# Designing a minibinder for a viral DM2 domain

The binding site on this DM2 domain-containing protein from Phycodnaviridae mixes exposed hydrophobic side chains with lysines, arginines and polar groups. A binder has to cover the greasy surface while accommodating neighbors that are costly to pull away from water.

Target sequence: MSTDSTHTCDTCLCEITALRNELKSLTKIVRKIKSKLDDPNGEKSAKRAKNNGFNREQKISEELRTFLGLPEGQLVSRSTVTKSINEYVKANGLKHPDNGRILVLDQKLRDLLKPPADVQVTFLNLQKFLSPHYTKVEA

Starting 94-residue minibinder: SRRARRILRRVEYIKDLAEDMSDSVQRYFDQMVSLARELEYDFPDSTIEQIMELAADAIVQVREDNPDDLEDEDIQDLIDELFYLIYVLSRILQ

Co-folded model of the target and the binder:
């Protein structure tokens, strides 16, 4: 049987975790209320949702479509592609151990992005290597 | 210039989204704001590149600070806006 002090510490940790989660929820609600007060008609939010070059859905190359597992003809934004690439990196444990800006490339990503042998792909240049997949759609 | 003011407003907007993030994230945004203000006097590529690097560092820090909350909508919106900033700045450098 656990000692009373050990049991008490575990219970306190559980309650602290629950309180932290409740605080996060309240903070999220307060932030949404503040956003509503600062932007009551949703004008700032609607401005961000406008189709810009990053959020605009567009045709993508067959290579990128196949990599993402999307049906033929599906339109997708640069934003969605970027998010999907980062999810792929996370899901496959491809995080660089020393520099989180660097994407570690498995063979699948290397075949997709085709960087020169002496170039590391990072958050800074990712869009450069994705660019052919947007411009080569209708070869 | 209008481009400099637009960049500054975008950085300030993203900073507001990040107001509850760690002190390290806040310091990255303070540096980005300071650099964005410098763009009104001169618009050098090196300052644009510095803002991009800070934005990338901010993405890394946000993920490290919030490992259990990466699917949170507010965290994802922040990260998405930082990638958008990097994209916009990269287009300016072309």
């Amino acid at each position: 049987m656990s000692t009373d002090s050990t049991h008490t510490c575990d219970t306190c940790l559980c309650e602290i975790t629950a309180l932290r989660n409740e605080l996060k929820s309240l903070t999220k609600i307060v932030r949404k209320i503040k956003s509503k007060l600062d932007d009551p008609n949703g004008e700032k939010s609607a401005k961000r949702a406008k189709n810009n070059g990053f959020n605009r859905e567009q045709k993508i190359s067959e290579e990128l479509r196949t990599f993402l597992g999307l049906p033929e003809g599906q339109l997708v934004s640069r934003s969605t592609v970027t998010k999907s690439i980062n999810e792929y990196v996370k899901a496959n444990g491809l995080k660089h151990p020393d520099n989180g800006r660097i994407l570690v490339l498995d063979q699948k990503l290397r075949d997709l992005l085709k960087p020169p042998a002496d170039v590391q792909v990072t958050f800074l240049n990712l869009q450069k290597f994705l660019s052919p997949h947007y411009t080569k759609v209708e070869a | 210039s209008r481009r400099a003011r637009r960049i500054l407003r975008r950085v300030e907007y993203i900073k507001d989204l990040a107001e509850d993030m760690s002190d390290s994230v806040q310091r990255y945004f303070d540096q980005m704001v300071s650099l964005a203000r410098e763009l009104e006097y001169d618009f050098p590529d090196s300052t644009i590149e510095q803002i991009m690097e800070l934005a990338a560092d901010a993405i890394v820090q946000v993920r490290e600070d919030n490992p259990d909350d990466l699917e949170d909508e507010d965290i994802q919106d922040l990260i998405d806006e930082l990638f958008y900033l990097i994209y916009v700045l990269s287009r300016i450098l072309q």

Every structure here, like every gain, loss or tie, is estimated by computation and not measured. Each step mutates the reference, meaning the best design so far. Residues belong to the binder unless identified as the target's.

## Step 1

Q: V60 in helix 3 rests against target G100, R101 and F123, and D80 in helix 4 hydrogen-bonds to target S79. What do V60S and D80E do?

A: Predicted affinity falls sharply, and no reliable complex emerges. Serine offers less nonpolar surface and glutamate may overreach the hydrogen bond, but their effects cannot be separated.

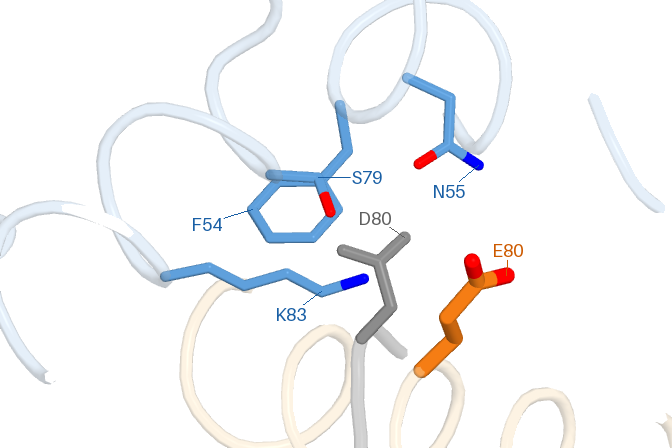
D80E, with the old side chain gray, the new one orange, and target F54, N55, S79 and K83 blue. Each close-up shows one of several predicted models, with close polar atoms joined by dashes; the text follows the consensus of the predictions, so the two can differ.

## Step 2

Q: D57 in helix 3 forms a salt bridge with target R101, while D80 bonds to target S79. How do D57N and D80Y fare?

A: The variant greatly underperforms in silico and cannot be placed with confidence. Neutralizing the aspartate probably weakens its pairing with arginine, and tyrosine may be too bulky.

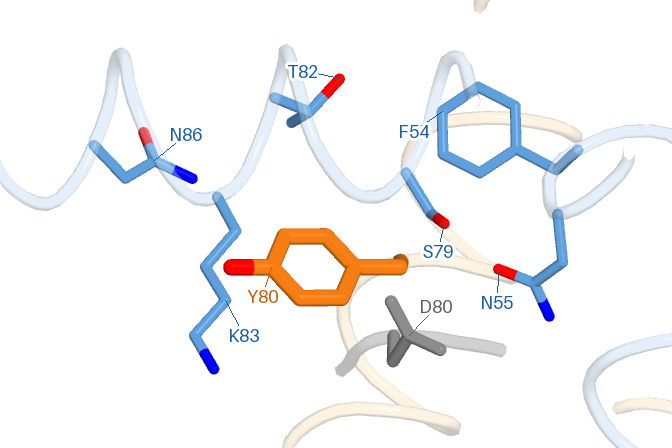
D80Y near target S79, T82, K83 and N86.

## Step 3

Q: D57 pairs with target R101, and Y87 in helix 4 lies against target G53, F54, R78 and Q127. What follows from D57E and Y87R?

A: Predicted binding is far weaker, with no dependable geometry. Arginine would replace an aromatic ring with a positive charge beside target R78, a plausible penalty, though the longer glutamate could also contribute.

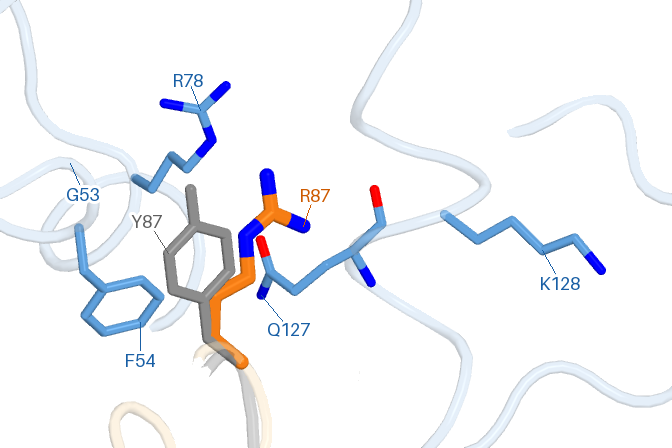
Y87R overlaid on the reference pose, with target G53, F54, R78 and Q127.

## Step 4

Q: Loop residue E19 makes a salt bridge to target R31, and Y87 covers the patch around target F54. What is the effect of E19Q with Y87W?

A: Predicted affinity rises, and this variant becomes the reference. Q19 has no persistent contact in this model, W87 keeps the tyrosine's partners, and I86 now meets target L124. The larger ring probably covers the patch better, although neither mutation is tested alone.

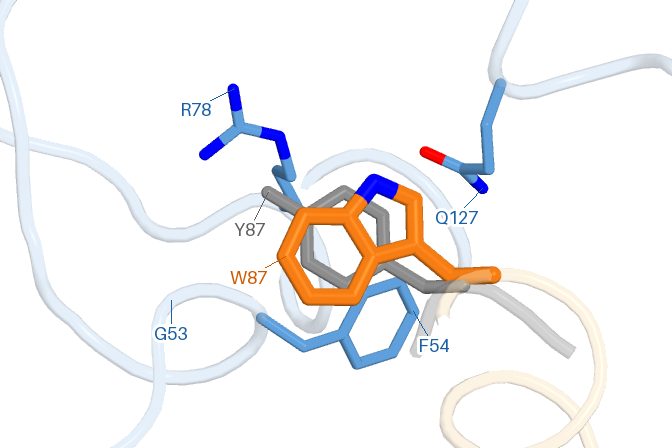
Y87W beside target G53, F54, R78 and Q127.

## Step 5

Q: In helix 3, E53 grazes target R101 and L124, while V60 sits on target G100, R101 and F123. How do E53Q and V60L compare with the reference?

A: The pair is computed to be strongly unfavorable. Yet Q53 contacts both target residues more fully and hydrogen-bonds to the arginine, and L60 retains valine's partners. The contacts do not explain the loss; leucine may simply fit less well.

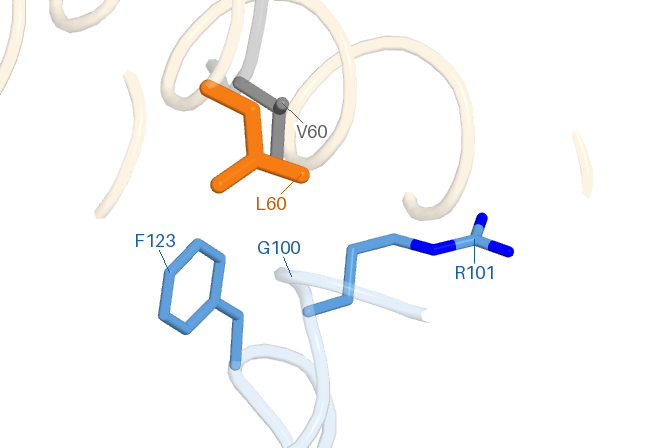
V60L with target G100, R101 and F123.

## Step 6

Q: R10 in helix 1 has no lasting target contact, and loop residue L70 leans on target K90. What happens with R10Q and L70S?

A: The variant outperforms in silico, so both mutations carry forward. S70 only brushes target K90, which gains a salt bridge to D69 and a backbone hydrogen bond with P67. Removing leucine may let the loop present polar partners, while losing arginine may ease repulsion from this basic site.

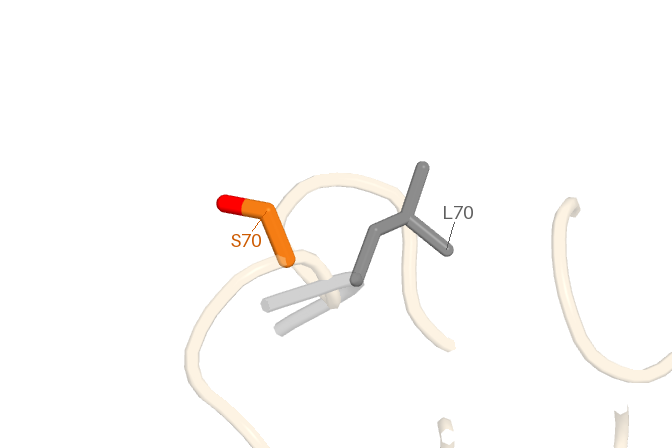
L70S, with the old binder overlaid on the new pose and no target residue near enough to draw.

## Step 7

Q: E53 skims target R101 and L124, and R63, also in helix 3, touches and hydrogen-bonds to target N86. What do E53V and R63E bring?

A: Predicted binding is stronger, making this the reference. V53 remains peripheral. E63 keeps the hydrogen bond and adds salt bridges to target K90 and K95, so the charge reversal is the likelier contributor, though it is not isolated.

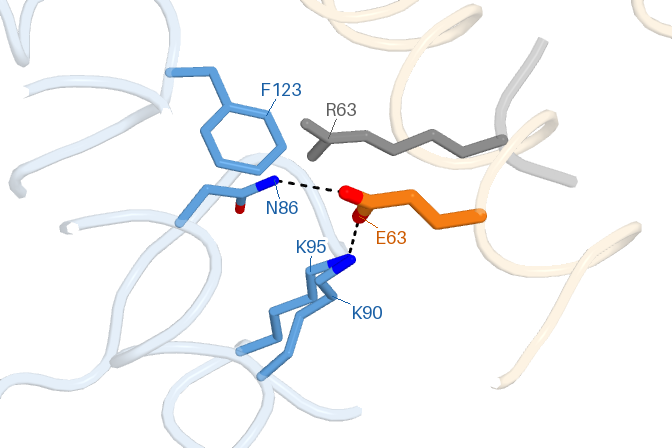
R63E among target N86, K90, K95 and F123.

## Step 8

Q: Loop residue D20 forms a salt bridge with target R31, and Y84 in helix 4 rests on target N52 and F54. What results from D20A and Y84L?

A: Predicted affinity is much lower, and the binder's placement is uncertain. Leucine may be a poor substitute for tyrosine's flat, polar-tipped ring, although the acid is removed at the same time.

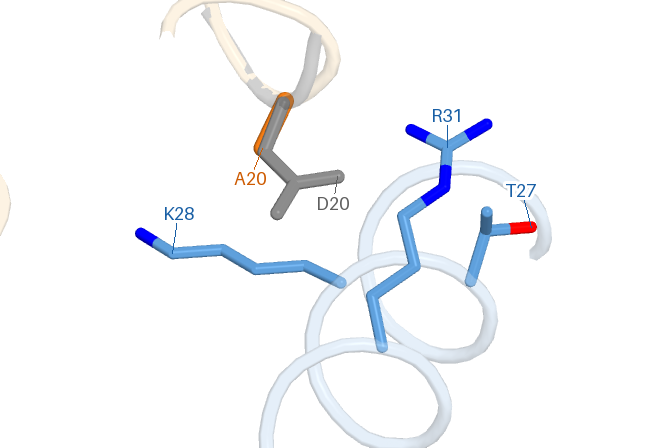
D20A overlaid on the reference pose, with target T27, K28 and R31.

## Step 9

Q: I59 in helix 3 presses on target F123, while S70 lightly touches target E87. How does the design respond to I59G and S70T?

A: It underperforms badly in silico, yielding no trustworthy complex. Glycine removes a hydrophobic side chain and tends to destabilize helices, making it the more plausible cause.

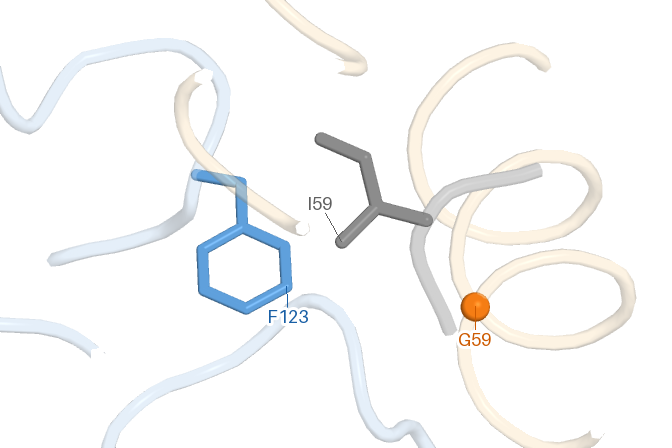
I59G overlaid on the reference pose, with target F123.

## Step 10

Q: D23 in helix 2 has no regular target partner, and D80 hydrogen-bonds to target S79. What changes with D23P and D80I?

A: Predicted affinity is about the same, and the reference stays. I80 lies against target S79, T82 and K83, while S70 and Q76 gain hydrogen bonds to target E87. These contacts may offset the lost aspartate bond.

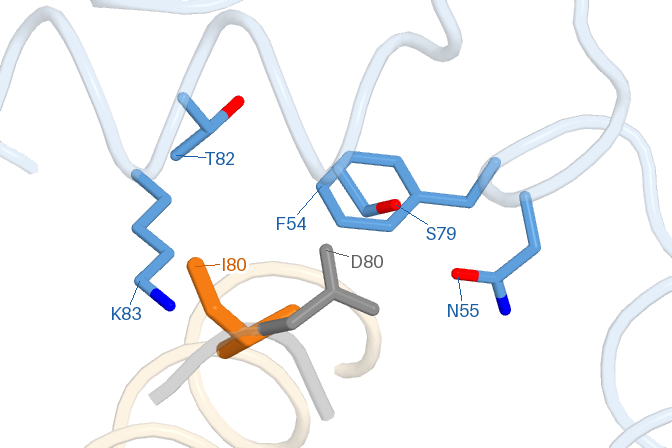
D80I beside target S79, T82 and K83.

## Step 11

Q: E63 engages target N86, K90 and K95, and F83 in helix 4 nestles among target F54, T82, N86 and F123. What do E63A and F83Y do?

A: Predicted affinity falls steeply, with no credible bound arrangement. Alanine cannot form the salt bridges, and the added hydroxyl may be costly to bury. Either could account for the result.

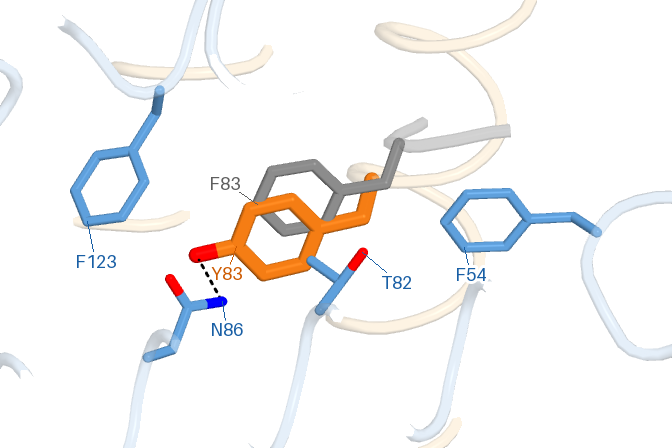
F83Y among target F54, T82, N86 and F123.

## Step 12

Q: D80 bonds to target S79, and W87 covers target G53, F54, R78 and Q127. How does D80I fare alongside W87Y?

A: The combination is computed to be highly unfavorable, and its contacts cannot be assigned. Since D80I is tolerated in step 10, suspicion falls on losing tryptophan, consistent with step 4. The mutations could also interact.

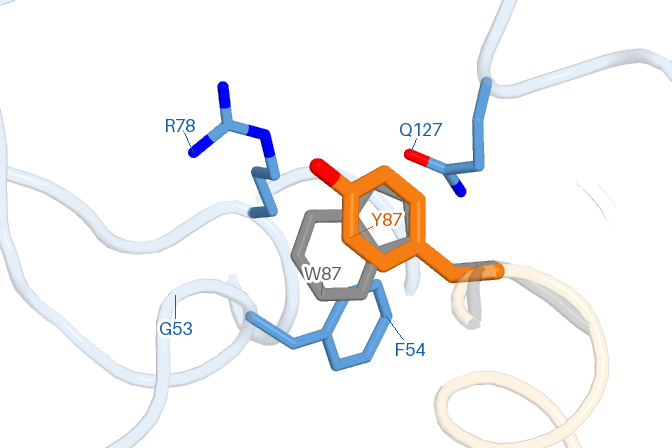
W87Y overlaid on the reference pose, with target G53, F54, R78 and Q127.

## Step 13

Q: D20 pairs with target R31, and Y84 contacts target N52 and F54. What comes of D20S and Y84F?

A: Predicted binding is much weaker. S20 has no stable contact, while F84 keeps the tyrosine's neighbors. The missing salt bridge or the missing hydroxyl could matter, though no hydrogen bond from that hydroxyl to the target is evident.

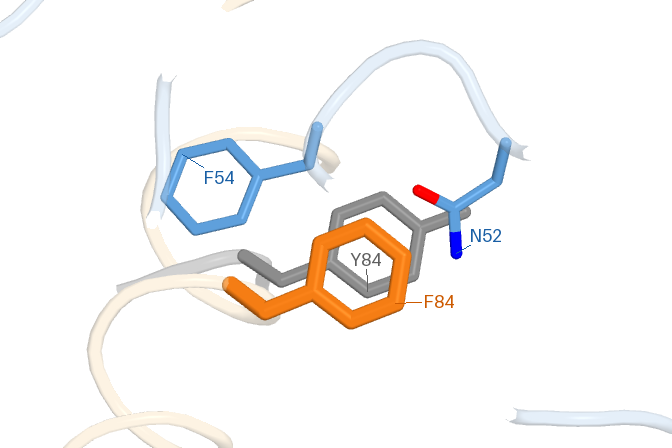
Y84F with target N52 and F54.

## Step 14

Q: D57 and loop residue D69 form salt bridges with target R101 and K90, respectively. What is the effect of D57L and D69H?

A: The variant underperforms in silico by a wide margin. Both new residues touch the same partners without salt bridges. D80 trades its bond to target S79 for a salt bridge to target K83, which Q76 no longer touches. Mere contact seems unable to replace charge pairing at one or both mutated positions.

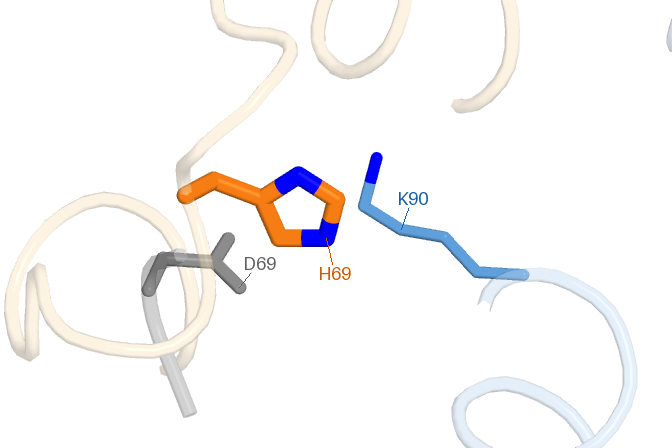
D69H beside target K90.

## Step 15

Q: V60 meets target G100, R101 and F123, whereas E81 in helix 4 has no consistent partner. Where do V60N and E81D leave the design?

A: Predicted binding is essentially unchanged, and neither mutation is kept. N60 rests on target G100 and hydrogen-bonds to its backbone and to target K95, while V53 settles against target R101. Well-placed polar bonds apparently can compensate for reduced nonpolar contact here.

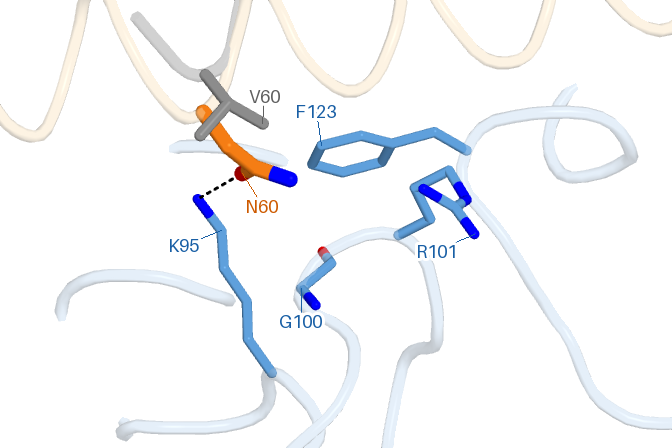
V60N among target K95, G100, R101 and F123.

## Step 16

Q: In helix 3, M52 touches target L124 and A56 touches target R101. What happens with M52L and A56V?

A: Predicted affinity is lower. L52 keeps its partner, V56 additionally reaches target F123 and L124, and Q76 and D80 gain polar bonds to target K83. However, D57 and V60 lose their packing against target R101, as does I59 against target F123. The branched valine may prop the helix away from the surface.

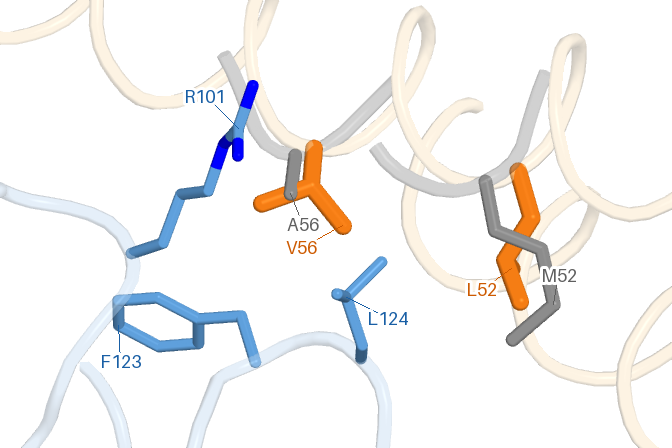
A56V and M52L with target R101, F123 and L124.

## Step 17

Q: D20 bridges to target R31, and D23 makes no sustained contact. How do D20N and D23N compare with the reference?

A: Predicted affinity holds roughly level, so the reference stands. N20 loses the salt bridge and only grazes target T27, and N23 remains unengaged. That bridge thus looks dispensable, pointing toward the Y84 mutations as the larger problem in steps 8 and 13.

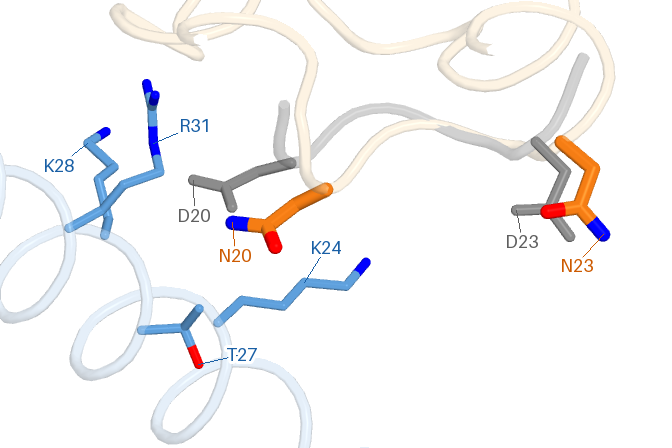
D20N and D23N near target K24, T27, K28 and R31.

## Step 18

Q: D23 lacks a steady partner, while E63 hydrogen-bonds to target N86 and pairs with target K90 and K95. What follows from D23Y and E63K?

A: Predicted binding is far weaker, and no convincing complex forms. A lysine facing target lysines is probably repelled, in keeping with step 7, though D23Y may contribute.

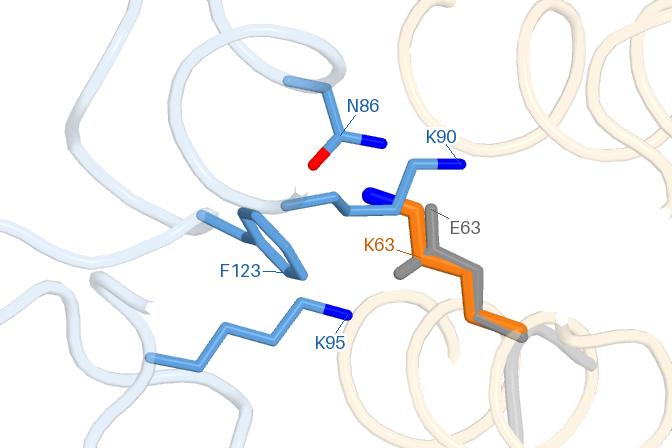
E63K overlaid on the reference pose, with target N86, K90, K95 and F123.

## What this target wants

The best design comes from step 7 and carries R10Q, E19Q, E53V, R63E, L70S and Y87W. It far outperforms the start in silico, and its interface is modelled with confidence. In this model, Q19 does hydrogen-bond to target R31.

Final sequence: SRRARRILRQVEYIKDLAQDMSDSVQRYFDQMVSLARELEYDFPDSTIEQIMVLAADAIVQVEEDNPDDSEDEDIQDLIDELFYLIWVLSRILQ

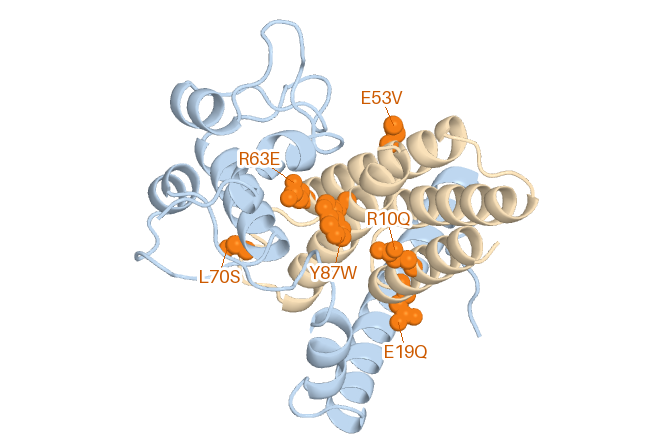
The final complex, with the target pale blue, the binder pale orange and the mutated side chains as orange spheres.

The predictions favor an interface carried by helices 3 and 4, although paired mutations leave each residue's role an inference. Helix 4 presents aromatic rings around target F54, preferably phenylalanine at 83, tyrosine at 84 and tryptophan at 87. Helix 3 covers target R101, F123 and L124 with hydrophobic residues at 52 and 59, a small alanine at 56, and valine or a hydrogen-bonding asparagine at 60.

Around this core, the predictions favor acids facing basic residues: D57 for target R101, E63 for target K90 and K95, and D69, next to a small S70, for target K90. The charge at 20 seems optional, and position 80 accepts aspartate or, in one setting, isoleucine. The predictions argue against positive charge at 63 or 87, glycine at 59, extra hydrophobic bulk at 56 or 60, and treating phenylalanine and tyrosine as interchangeable.